How do you grip a surface where oily side chains lie right beside charged ones? Covering the first kind releases water, but burying the second is costly unless each charge finds a partner. That is the problem posed by our site on bacterial Fe2+ transport system protein A, a patchwork of helix, strand and loop.

Here is the target: MAHAERQCDDCPALIDEECKVNGMVTLSSYRPGETGTIAQVCGNPEFRLRMMEMGFIRGTQVKVVKFAPLSDPIEFLIKGYHVTLRRDQANNIIMNQPEKAA

And here is our starting nanobody: EVQLVESGGGLVQPGGSLRLSCAASGGTSSYNIWGWFRQAPGKEREFVAAIVSSRGRTAYADSVKGRFTISADNSKNTAYLQMNSLKPEDTAVYYCAKEKSSNSFDWGQGTLVTVSS

Modelled complex:
Amino acid sequence: MAHAERQCDDCPALIDEECKVNGMVTLSSYRPGETGTIAQVCGNPEFRLRMMEMGFIRGTQVKVVKFAPLSDPIEFLIKGYHVTLRRDQANNIIMNQPEKAA
Amino acid sequence: EVQLVESGGGLVQPGGSLRLSCAASGGTSSYNIWGWFRQAPGKEREFVAAIVSSRGRTAYADSVKGRFTISADNSKNTAYLQMNSLKPEDTAVYYCAKEKSSNSFDWGQGTLVTVSS
């Protein structure tokens, strides 16, 4: 029964209703080779701070490099260096939709 | 509606120090991130430092770690950026940002820092 229950400082907390991901494209939906621009980072303030520190900031371009063998974590290229995130972390990073100007 | 006013920018010699201030007025929140960003001519805006005001937890860009220190004074609704050991590469317009909700930031108008002989 007893698994290591870790404090989840880098896990997404409950997302408040202002940061709804329903119908939005998140970084976790990207496939290797795809590139996009970050629109918003959801989650509690400490999670958002960690994402800022790692370079996941509104307006920054990110590319999916590869999935680990079990499809988690995911390796990204951002600002010229490689960073790994778990899928549940990437699911809190909202990406700009590829829309043409009207 | 939150208005942010930066101050403390100016011209300084390499190796010098400056302290930037950012005072917020209007809107309130007990759960905010303050941030400092900068934009050098011809470059994209880049992250410098951030602090979770309620807990004091901080983050810094690698290029400024050990030289810059962010702090906040909640009673004055103000954030600070102490910049030491300044280099010409630090020359930029520095922007204060304050998170108003989990999805967005308010921005200041910017203050110019020039590091030059």

Nobody has measured binding here; every structure and outcome comes from a computer prediction. We number residues sequentially along each chain, without an antibody scheme, and judge each step against the current lead.

We begin with I33S+I51Y, in the binder's CDR1 and CDR2 loops. The starting design cannot be placed reliably on the target, so neither isoleucine has known partners. The pair scores below the start. Its placement is also uncertain, leaving no contacts to explain why.

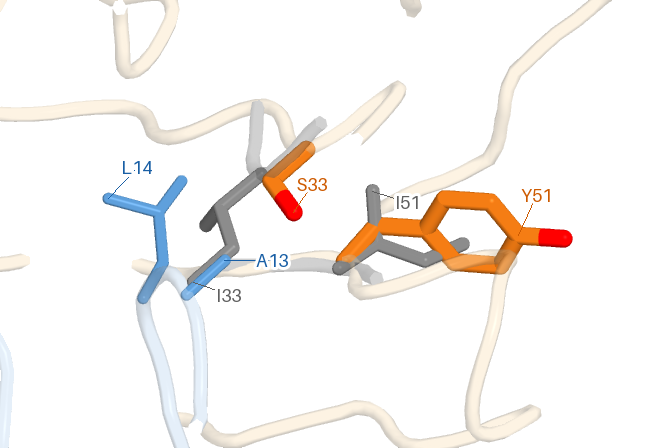
I33S+I51Y near target A13 and L14, with the old binder laid onto the new pose; old side chains are gray, new ones orange and target residues blue. Each close-up shows one of several predicted models, with close polar atoms joined by dashes; the discussion ignores those that don't recur across predictions.

Back on the starting sequence, I51P changes just one of those isoleucines. Predicted affinity is lower, still without a dependable pose. Proline may strain the nanobody's own backbone, though that is conjecture.

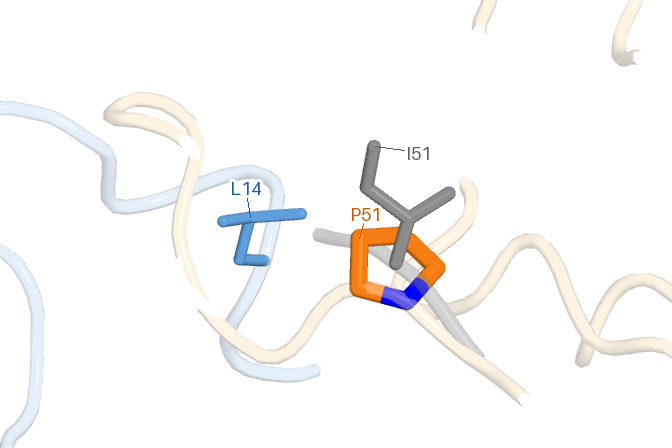
I51P near target L14, with the old binder overlaid on the new pose.

A59S adds a hydroxyl to a CDR2 alanine whose partners are likewise unknown. It is predicted to be tolerated, scoring about level with the start. The pose remains unsettled, and we keep alanine.

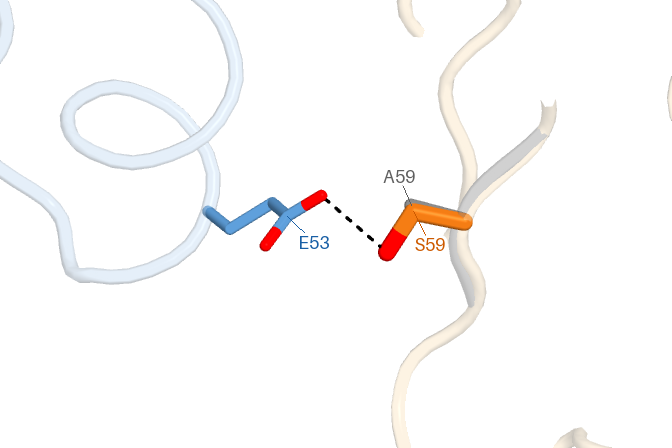
A59S beside target E53, with the old binder overlaid on the new pose.

In CDR3, S102Y replaces a serine that also has no assignable contacts. This design is predicted to bind more tightly and becomes the current lead. Now we have a credible pose. The tyrosine hydrogen-bonds to target D16 and lies against D16, E18, C19, V41 and R48, while its backbone pairs with that of V41. The ring probably supplies an anchor that serine is too small to provide.

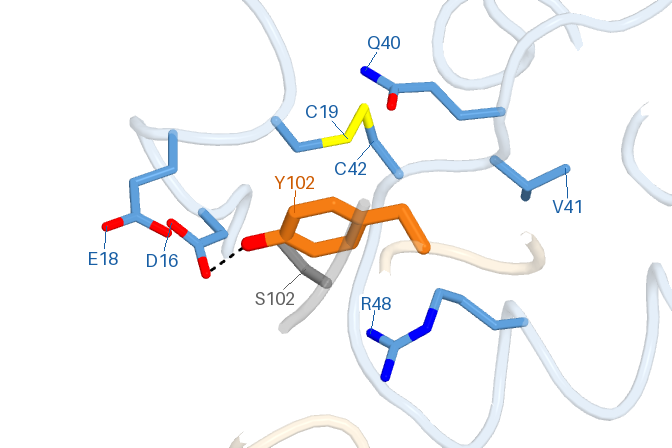
S102Y among target D16, E18, C19, V41 and R48.

Next door, N103G removes a side chain that touches target V41 and I57 and hydrogen-bonds to the backbones of R48 and F56. Predicted affinity is about the same, so asparagine stays. Glycine retains only the backbone bond to target R58. Elsewhere, binder R57 takes over from binder R55 in the salt bridge to target E46, and some packing on target L49 and M52 disappears. Perhaps asparagine's hydrogen bonds only just repay the cost of burying its amide.

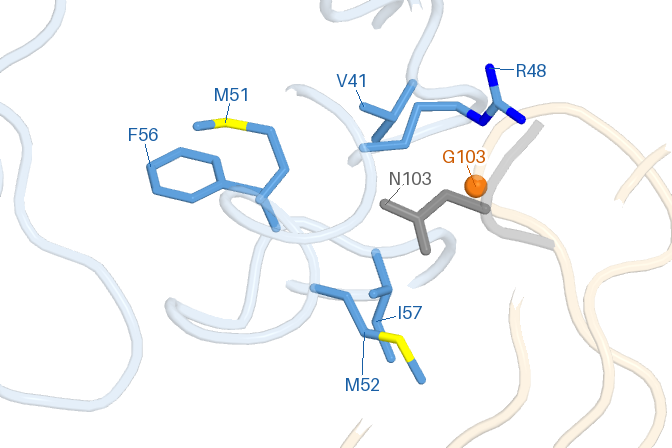
N103G with target V41, R48, F56 and I57.

S101W puts a large ring where serine makes no lasting contact with the target. The modelled interface improves greatly, and we carry the tryptophan forward. It rests on target E18 and Q40 and hydrogen-bonds to Q40. Meanwhile, binder N103 gains contact with target R48, and binder I33 leaves target L49. An indole likely suits this polar patch because it can both cover side-chain carbons and donate a hydrogen bond.

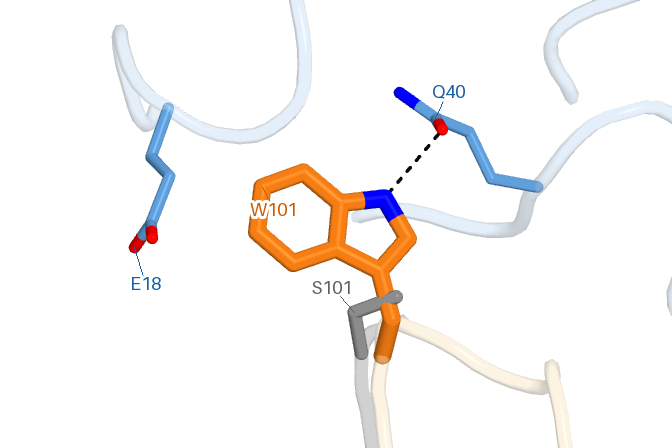
S101W beside target E18 and Q40.

Now consider I33N+F105V. The isoleucine sits against target R48 and M52, and the CDR3 phenylalanine against M52 and I57. This variant is predicted to bind far more weakly, and it has no reliable pose. Both substitutions withdraw hydrophobic cover from M52, a plausible cause, but we cannot divide the blame.

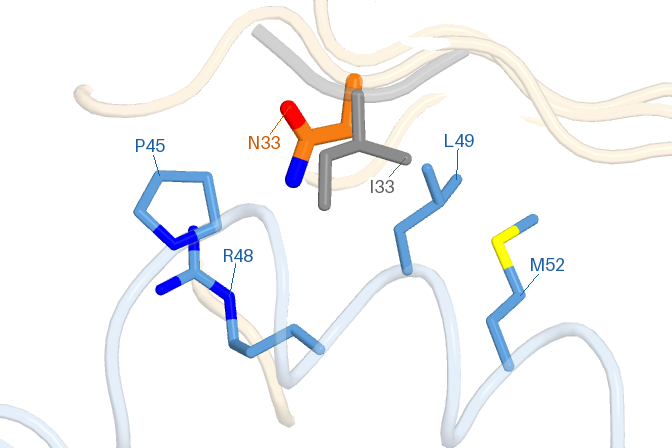
I33N laid onto the earlier pose, near target P45, R48, L49 and M52.

A59M lengthens an alanine that, in the current lead, touches target L49. It scores below that lead. Yet methionine reaches target L49, R50 and E53, and binder W107 picks up target I57. More contact need not help: the longer chain may crowd the helix or shield its charges from water.

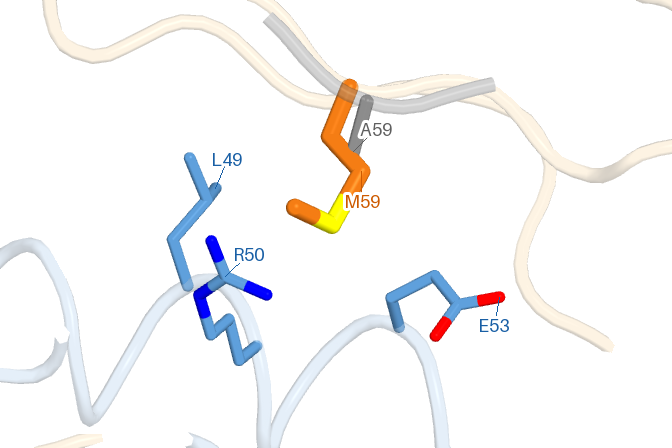
A59M against target L49, R50 and E53.

With Y102W+F105N we change two rings. The tyrosine bonds to target D16 and the V41 backbone and touches C19, V41 and R48; the phenylalanine covers M52 and I57. Predicted affinity is much lower, and the placement becomes uncertain. Tryptophan may be too bulky, or asparagine too polar; this step cannot separate the two.

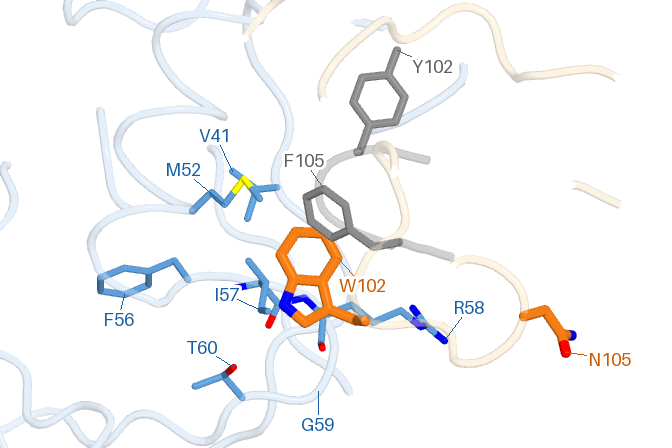
Y102W+F105N laid onto the earlier pose, with target V41, M52, F56, I57 and R58.

E99Q turns a CDR3 glutamate, salt-bridged to target R48, into its neutral amide. The substitution is predicted to be severely damaging, and no trustworthy pose survives. Because the shape hardly changes, charge is the likely explanation. Several binder residues enclose R48, and a sheltered arginine probably needs a negative partner.

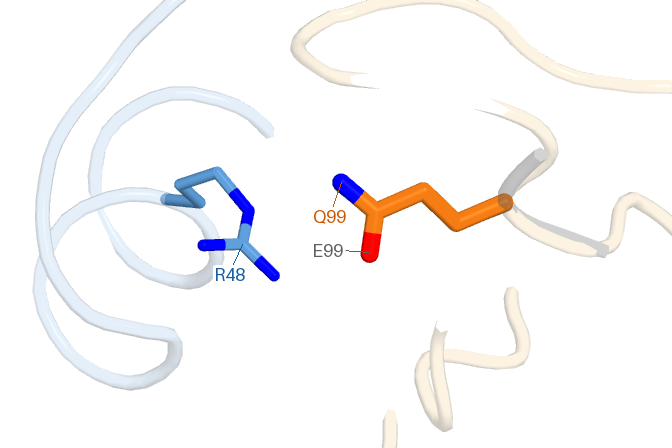
E99Q laid onto the earlier pose, beside target R48.

In CDR2, R55F+A59L replaces an arginine paired with target E46 and the alanine on L49. The modelled interface deteriorates sharply. Phenylalanine finds no steady partner, while leucine touches target L49, R50 and E53. Binder I33 also loses target M52, and binder W101 its hydrogen bond to Q40. Leucine may crowd the helix as suspected for methionine, but the lost salt bridge could matter too.

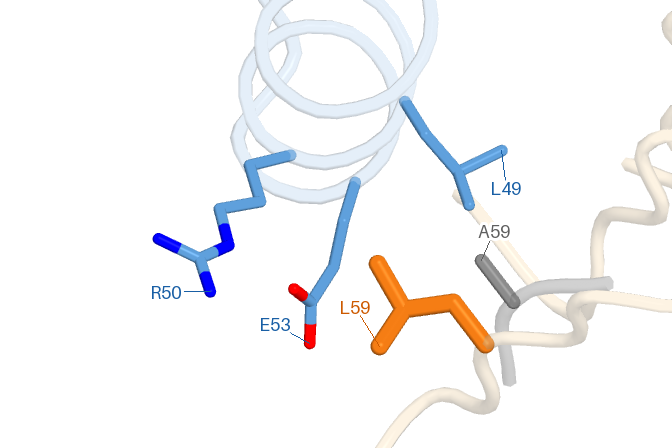
A59L against target L49, R50 and E53.

Y102V+S104D alters the tyrosine lodged among target D16, C19, V41 and R48, along with a serine resting on R58. The pair scores far below the current lead and cannot be placed with confidence. Any attraction between aspartate and R58 fails to rescue it. Losing the ring is a reasonable suspect, though it is not isolated here.

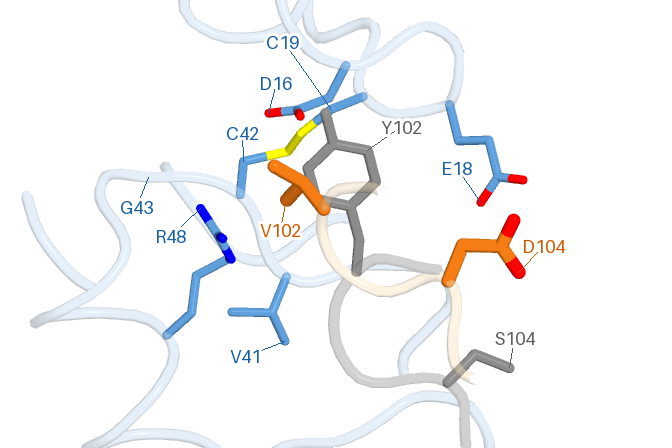
Y102V+S104D with target D16, E18, C19, V41 and R48.

N103L exchanges an amide for a hydrocarbon of similar shape. The asparagine currently touches target V41, R48 and I57 and bonds to the backbones of R48, F56 and R58. The exchange is predicted to be advantageous, and leucine joins the current lead. It keeps that packing and the R58 backbone bond while reaching target M51 and M52, and binder W107 settles on target I57. In this largely oily pocket, hydrophobic packing apparently outweighs the side-chain hydrogen bonds given up.

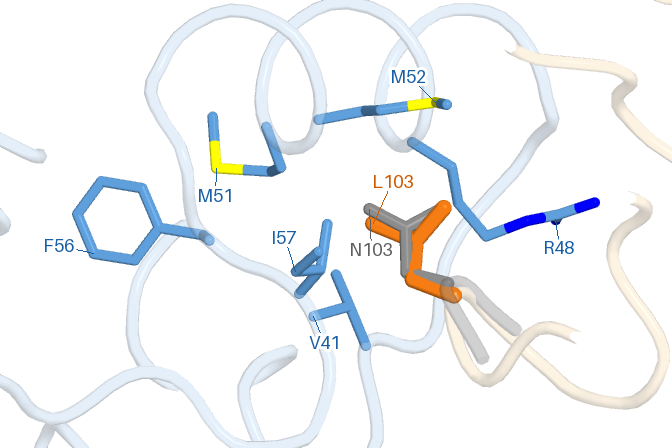
N103L among target V41, R48, M51, M52, F56 and I57.

L103V shortens that leucine, which lies among target V41, R48, M51, M52 and I57. The variant is predicted to bind much more weakly, and its pose is no longer dependable. Size alone seems an incomplete explanation, since glycine was tolerated in an earlier background. Valine branches next to the backbone, so it may distort the loop while failing to fill the pocket.

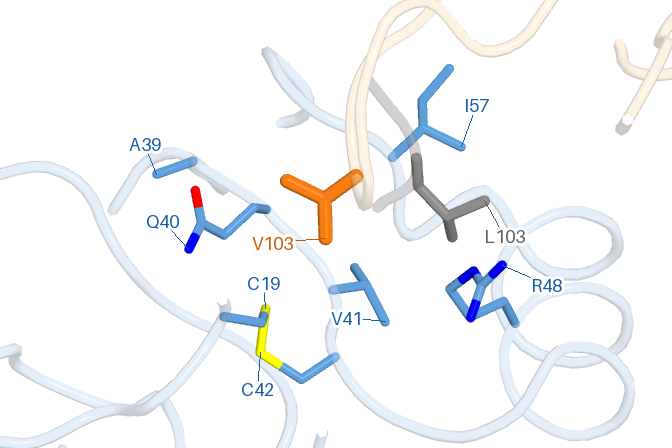
L103V laid onto the earlier pose, near target V41, R48 and I57.

N32P+R57K changes a CDR1 asparagine with no regular partner and a CDR2 arginine that pairs with target E46 and leans on L49. Predicted affinity is higher, and both are kept. Proline meets target P45, while lysine holds L49 without the salt bridge. Proline may add packing and stiffen its loop, but neither substitution can claim the gain alone.

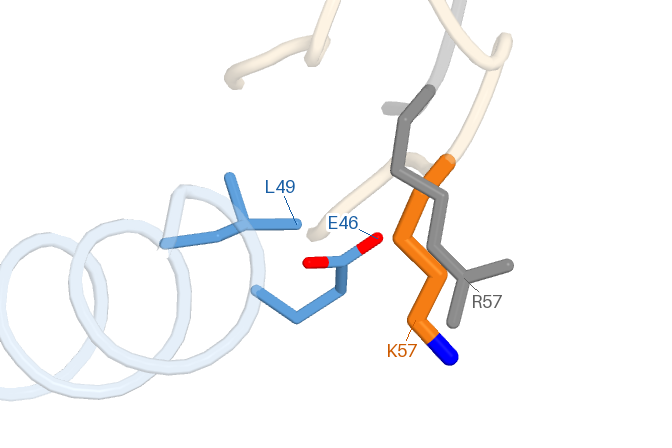
R57K beside target E46 and L49.

Y102S restores the original serine. The tyrosine now touches target C19, V41, C42 and R48 and bonds to the backbones of I15 and V41. The reversion scores far below the current lead. Serine keeps the V41 backbone bond and touches Q40, while binder W101 loses its contact with target E18 and its hydrogen bond to Q40. The ring therefore seems both to fill its own site and to position its neighbour.

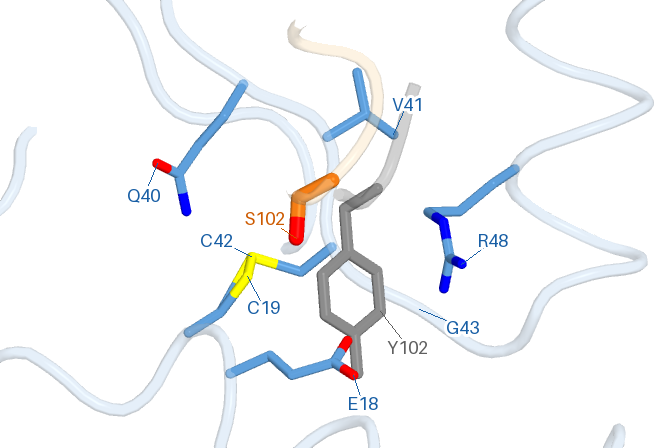
Y102S among target E18, C19, Q40, V41, C42 and R48.

The best design carries N32P+R57K+S101W+S102Y+N103L. It has a confidently modelled interface and is predicted to bind far more tightly than the start.

Its sequence is: EVQLVESGGGLVQPGGSLRLSCAASGGTSSYPIWGWFRQAPGKEREFVAAIVSSRGKTAYADSVKGRFTISADNSKNTAYLQMNSLKPEDTAVYYCAKEKWYLSFDWGQGTLVTVSS

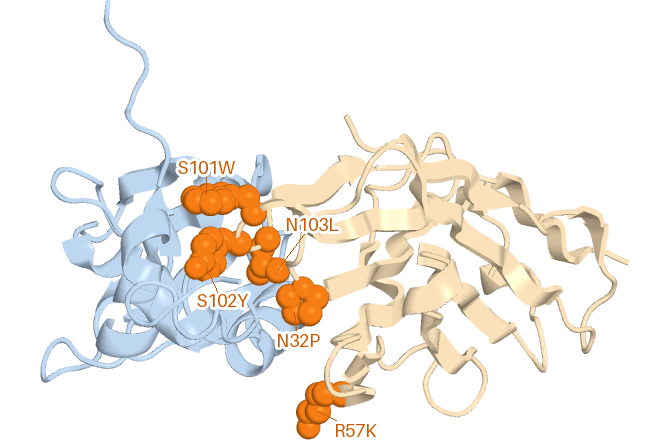
The whole complex, with the target pale blue, the binder pale orange and side chains that differ from the start as orange spheres.

So what does this target want? The predictions favor an interface carried by CDR3: a negative charge at 99 for target R48, tryptophan at 101 over E18 and Q40, tyrosine at 102 against C19, V41 and C42, and leucine at 103 between V41, M52 and I57. Backbone bonds to target V41 and R58 hold this loop in place.

Around it, they favor keeping hydrophobic I33 and F105 over target M52, although these were changed only in pairs, along with a small residue at binder position 59 and the combination of P32 and K57. The binder's framework also takes part, with F37, F47 and W107 covering the target's M52 and I57 patch and E44 pairing with target K79. What the predictions argue against is neutralizing 99, shrinking 102, putting valine at 103 or adding bulk at 59.